# Nanobody mutations against a DUF3077 domain-containing protein

Target, a DUF3077 domain-containing protein from Gammaproteobacteria: MKKIVPDPPDSFPIPYISIIADLSLEDAKAHAAALMDSLSGTIELYLSTGAEDQRNVLLDNMGILTELLRALFGHMSTLERVHE

Starting nanobody (VHH): EVQLVESGGGVVQPGRSLRLSCAASGFTISIYLMHWVRQAPGKGLEWIGNIFLFGLLIYNPSLKSLVTISRDDSTNTLYLQMNSLRAEDTAIYYCARNVGPKLSPSSLYWGKGTLVTVSS

The site on the target combined loop residues, including Phe12 and Ile14, with helical surfaces where hydrophobic Ile19, Leu35, Val57, Ile64 and Leu65 lay among polar residues such as Ser38 and Asn61.

All structures and binding effects described here were computed, not measured. Numbering is sequential along each chain and follows no antibody scheme. Every mutation was made in the binder, on the best design so far, called the template.

## Trial 1: Ile31→Trp, Phe52→Asn, Phe54→Tyr

The predicted effect of these mutations was negative. Trp31 reached target Gln54 and Leu58, and Tyr54 hydrogen-bonded to the target backbone. Asn52, however, exchanged packing against target Asn61, Ile64 and Leu65 for a hydrogen bond to Ser38. That lost packing may have outweighed the gains.

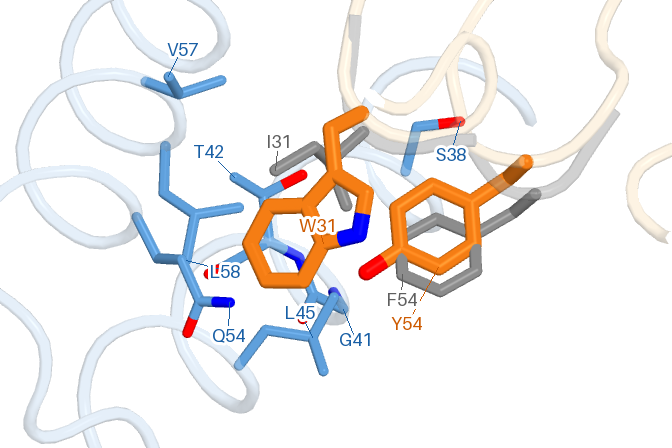
Phe54→Tyr and Ile31→Trp near target Gly41, Thr42 and Val57, with old side chains gray, new ones orange and target residues blue. Dashes in these pictures mark polar contacts in a single prediction; the text goes by what most predictions agree on, which may be fewer bonds.

## Trial 2: Tyr32→Phe, Phe52→Leu, Gly100→Arg

This variant scored below the starting design. Phe32 still met target Val57, and Arg100 only grazed target Asp60. Leu52 retained just a light contact with target Leu65, suggesting that hydrophobicity alone could not replace the ring.

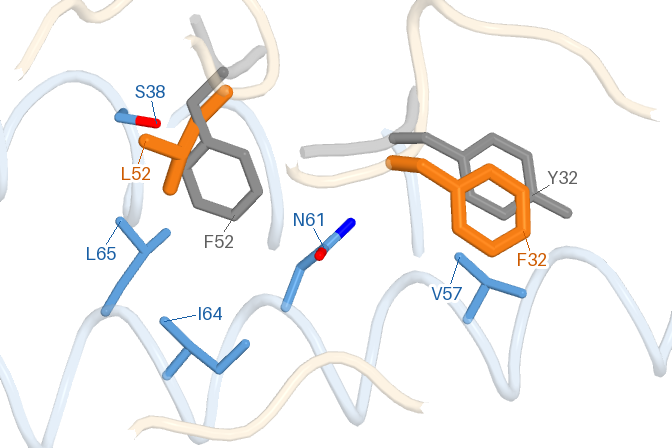
Phe52→Leu and Tyr32→Phe beside target Val57, Asn61, Ile64 and Leu65.

## Trial 3: Pro105→Tyr

Predicted affinity was higher with Pro105→Tyr, which entered the template. The CDR3 proline had rested against target Phe12. Tyrosine covered both Phe12 and Ile14 and formed a backbone hydrogen bond with Phe12. Its broad ring and its backbone NH, which proline lacks, may both have suited this loop.

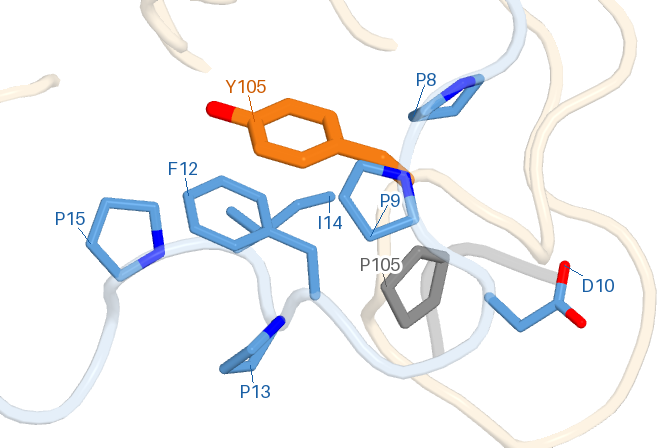
Pro105→Tyr alongside target Phe12, Pro13 and Ile14.

## Trial 4: Leu53→Ile

Leu53→Ile left the ranking essentially unchanged and was not kept. Both isomers only brushed target Ser38, Thr42, Leu45 and Leu58, so this CDR2 position apparently had little close packing to disturb.

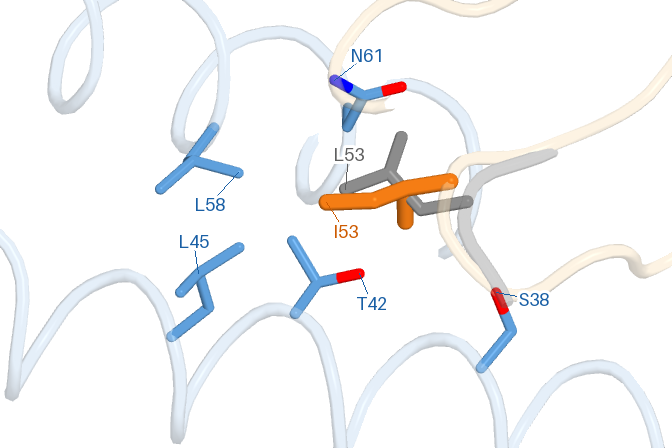
Leu53→Ile near target Thr42, Leu45 and Leu58.

## Trial 5: Leu33→Met, Phe52→Ile, Leu103→Val

The modelled interaction got weaker with this set. Met33 preserved contact with target Ile64, but Ile52 lost the ring's close fit against target Ile64, Leu65 and Leu68. Val103 added packing with target Tyr16 and Ile64 while losing a backbone hydrogen bond to Ile14. Either loss could have contributed.

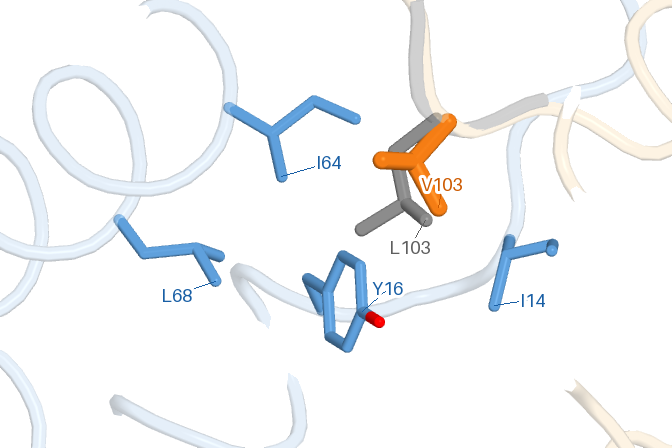
Leu103→Val among target Ile14, Tyr16, Ile64 and Leu68.

## Trial 6: Asn98→Gln

Asn98→Gln ranked higher and was carried forward. The CDR3 asparagine had scarcely reached target Ile64, whereas glutamine packed against it. The extra methylene probably closed a gap while preserving the amide.

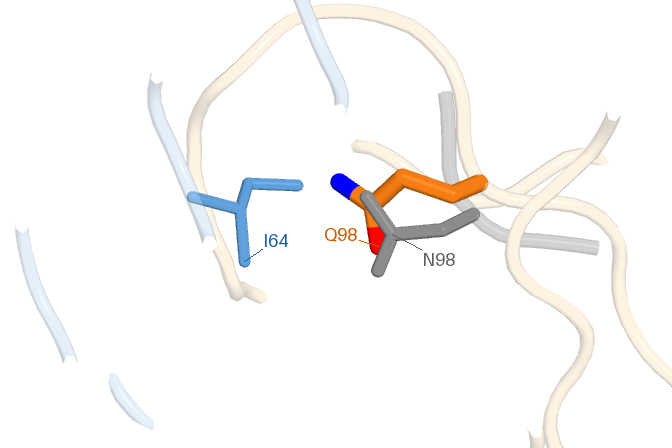
Asn98→Gln beside target Ile64.

## Trial 7: Ile29→Phe, Leu53→Pro, Ser106→Ala

This combination scored above the template and replaced it. Positions 29 and 106 had no stable target contact before or after, and position 53 remained loosely engaged. In CDR1, Thr28 gained a hydrogen bond to target Gln54, and Ile31 settled against target Val57 and Leu58. The benefit may have come indirectly through loop shape, though no single mutation could be credited.

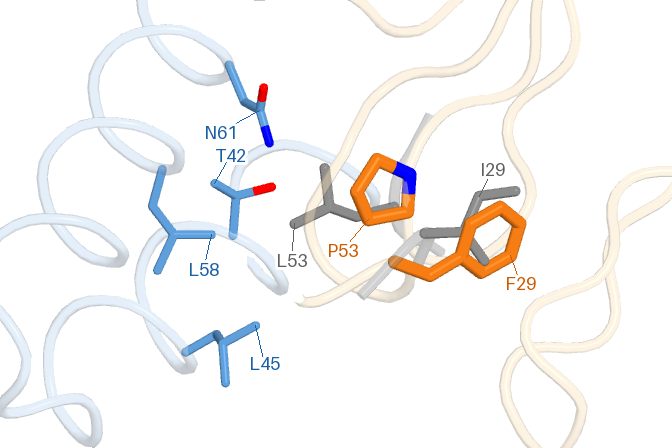
Leu53→Pro and Ile29→Phe with target Thr42, Leu45, Leu58 and Asn61.

## Trial 8: Leu33→Val

Leu33→Val had a positive predicted effect and joined the template. The CDR1 leucine had packed against target Ile64, while the shorter valine merely skimmed target Asn61. The contacts did not explain the gain.

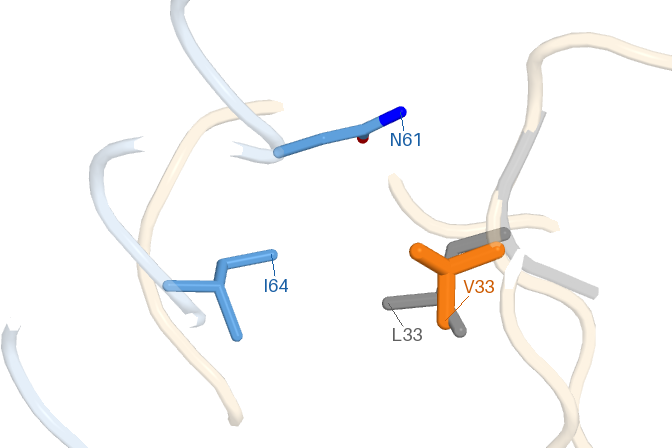
Leu33→Val near target Asn61 and Ile64.

## Trial 9: Thr28→His, Phe54→Arg, Pro101→Lys

Predicted affinity stayed about level with these mutations, and the template stood. His28 replaced a hydrogen bond to target Gln54 with packing. Arg54 still lay against target Gly41 and Leu45, and Lys101 against target Asp60, their aliphatic stems perhaps standing in for the rings.

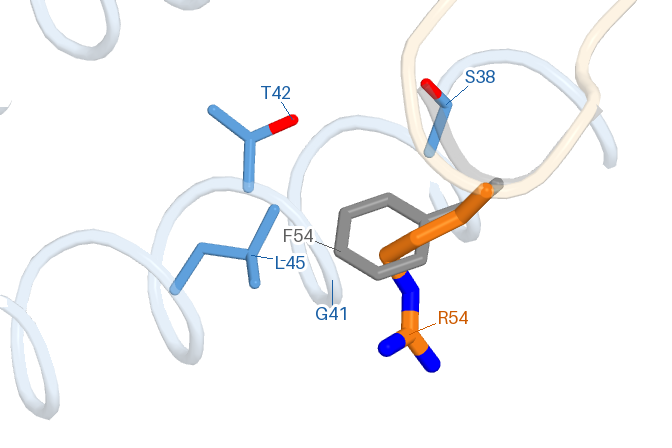
Phe54→Arg beside target Gly41 and Leu45.

## Trial 10: His35→Trp, Pro53→Leu, Phe54→Leu

Together these mutations ranked lower. Trp35 made firmer contact with target Ile14, Leu53 engaged target Leu45 and Asn61, and Leu54 kept its predecessor's partners. Binder Ile58, however, came away from target Tyr16 and Ile19, so added bulk may have disturbed the fit elsewhere.

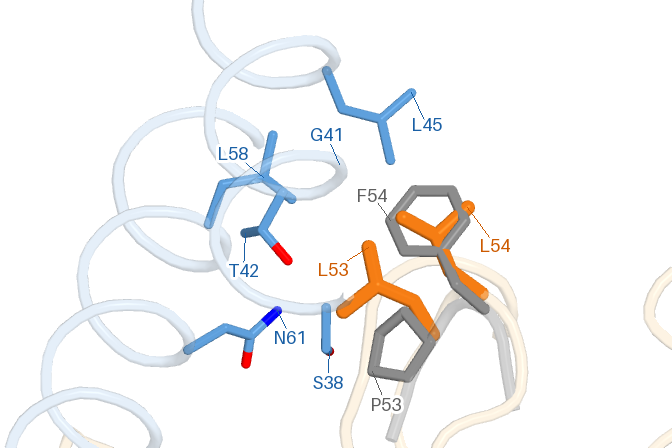
Phe54→Leu and Pro53→Leu near target Gly41, Leu45 and Asn61.

## Trial 11: Phe52→Met, Ser104→Gln, Tyr105→Leu

Predicted affinity was lower for this variant. Met52 only grazed target Ile64 and Leu65, where phenylalanine had packed, and position 104 stayed peripheral. Leu105 retained the backbone bond to target Phe12 but lost Ile14. Removing either aromatic ring could have been costly.

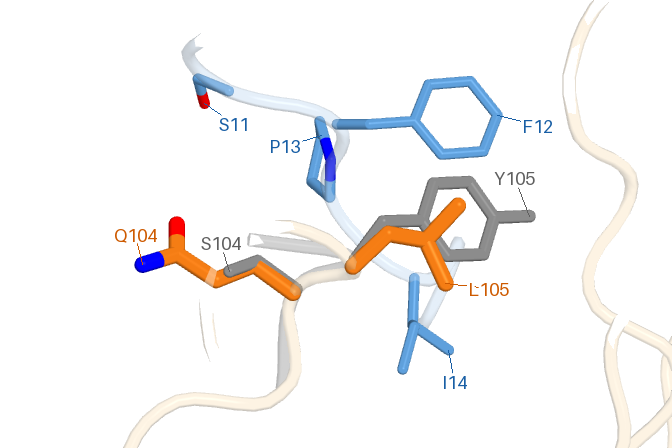
Tyr105→Leu and Ser104→Gln along target Ser11 to Ile14.

## Trial 12: Phe52→Ser

With Phe52→Ser alone, the modelled interaction got weaker. The small polar serine gave up target Ile64 and Leu65 for a faint contact with Ser38. This isolated a cost at position 52, supporting the inference that its ring mattered in the earlier combinations.

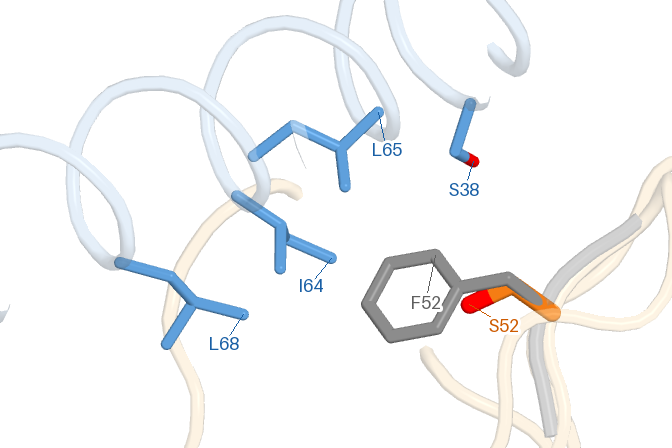
Phe52→Ser among target Ser38, Ile64, Leu65 and Leu68.

## Trial 13: Phe54→Gly, Ser104→Thr, Tyr105→Arg

This set scored about the same as the template and was not adopted. Gly54 lost target Gly41 and Leu45, and Arg105 lost tyrosine's hold on the target loop. New contacts may have compensated: Thr104 hydrogen-bonded to target Glu67, and framework Val37 and Trp47 met target Phe12.

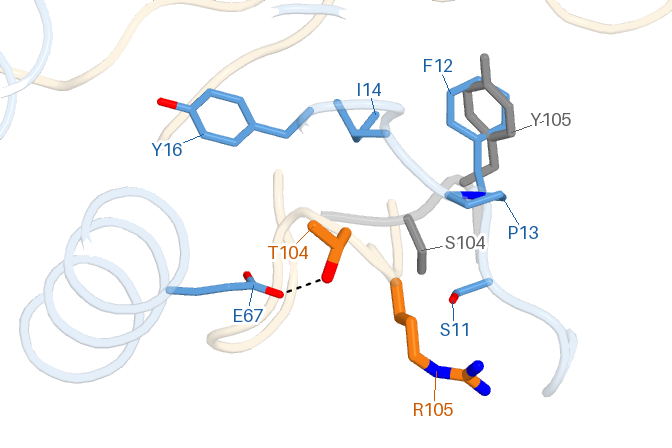
Ser104→Thr and Tyr105→Arg near target Phe12 and Glu67, with the old binder overlaid on the new pose.

## Trial 14: Ile58→Leu

The predicted effect of Ile58→Leu was neutral, so isoleucine stayed. Its packing against target Tyr16, Ile19 and His31 gave way to glancing contacts, and binder Leu103 lost target Ile14 and Leu68. Why these losses were tolerated was unclear.

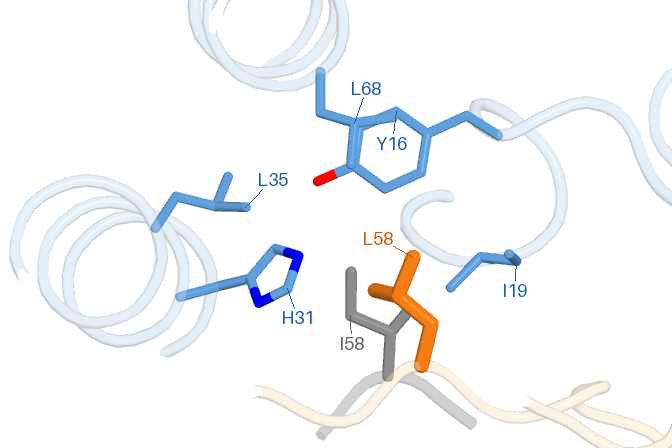
Ile58→Leu near target Tyr16, Ile19 and His31.

## Trial 15: Phe54→Tyr, Gly100→Lys, Leu103→Pro

This variant scored far below the template. Tyr54 added a hydrogen bond to target Gly41, while Lys100 made no lasting contact. Pro103 kept the backbone bond to target Ile14 but traded packing with Ile14, Ile64 and Leu68 for Tyr16. Removing a flexible glycine and adding a rigid proline may also have strained CDR3.

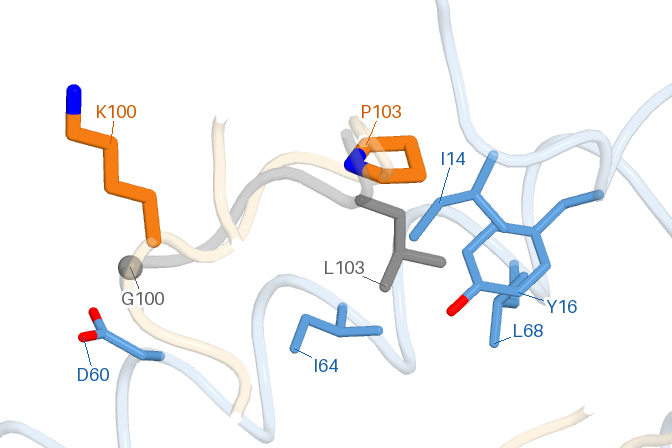
Leu103→Pro and Gly100→Lys with target Ile14, Tyr16, Asp60 and Ile64.

## Trial 16: Tyr105→Trp

Tyr105→Trp ranked about level with the template and was not retained. The larger ring left target Phe12 and Ile14 for Pro8, Pro9 and Pro13, and binder positions 103 and 105 lost their backbone bonds. Aromatic packing against prolines may have offset this.

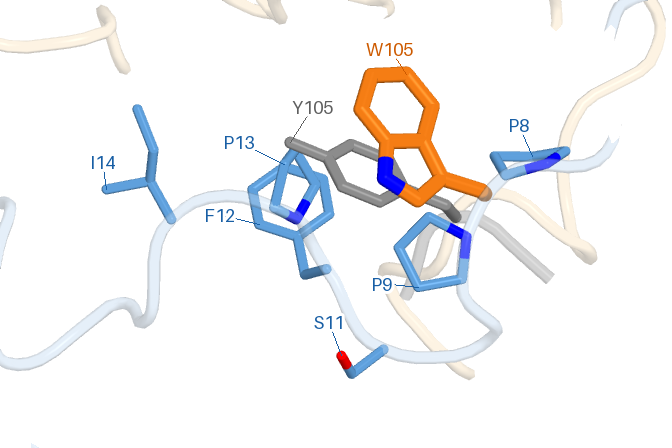
Tyr105→Trp beside target Pro8, Pro9, Phe12 and Pro13.

## The resulting design

The best design was the template from trial 8, carrying Ile29→Phe, Leu33→Val, Leu53→Pro, Asn98→Gln, Pro105→Tyr and Ser106→Ala. It ranked far higher than the start, and its interface was predicted with confidence.

Final sequence: EVQLVESGGGVVQPGRSLRLSCAASGFTFSIYVMHWVRQAPGKGLEWIGNIFPFGLLIYNPSLKSLVTISRDDSTNTLYLQMNSLRAEDTAIYYCARQVGPKLSYASLYWGKGTLVTVSS

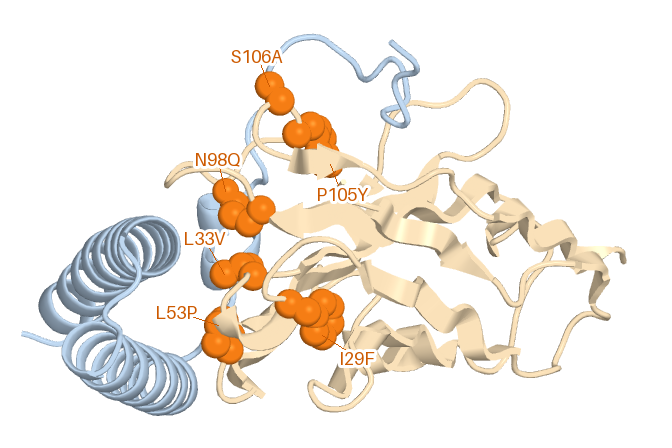
The final complex, with the target pale blue, the binder pale orange and mutated side chains as orange spheres.

## What this target wants from a binder

The predictions favored phenylalanine at binder position 52, against target Ile64 and Leu65, and a large aromatic at 105, against the target loop. They also preferred glutamine to asparagine at 98 and valine to leucine at 33. Phe29, Pro53 and Ala106 were favored as a group.

Aliphatic side chains carried much of the remaining modelled interface. Binder Leu103 bridged target Ile14, Ile64 and Leu68, binder Ile31 covered target Val57 and Leu58, and binder Leu56 and Ile58 lay against target Leu35 and Ile19, respectively. Position 54 seemed more permissive, since arginine and glycine each appeared in neutral combinations.

The predictions argued against replacing Phe52, as every variant that did so ranked lower. Long basic residues at 100 and valine or proline at 103 also looked unfavorable, although they were tested only alongside other mutations. Extra hydrogen bonds or bulk did not reliably make up for lost hydrophobic packing.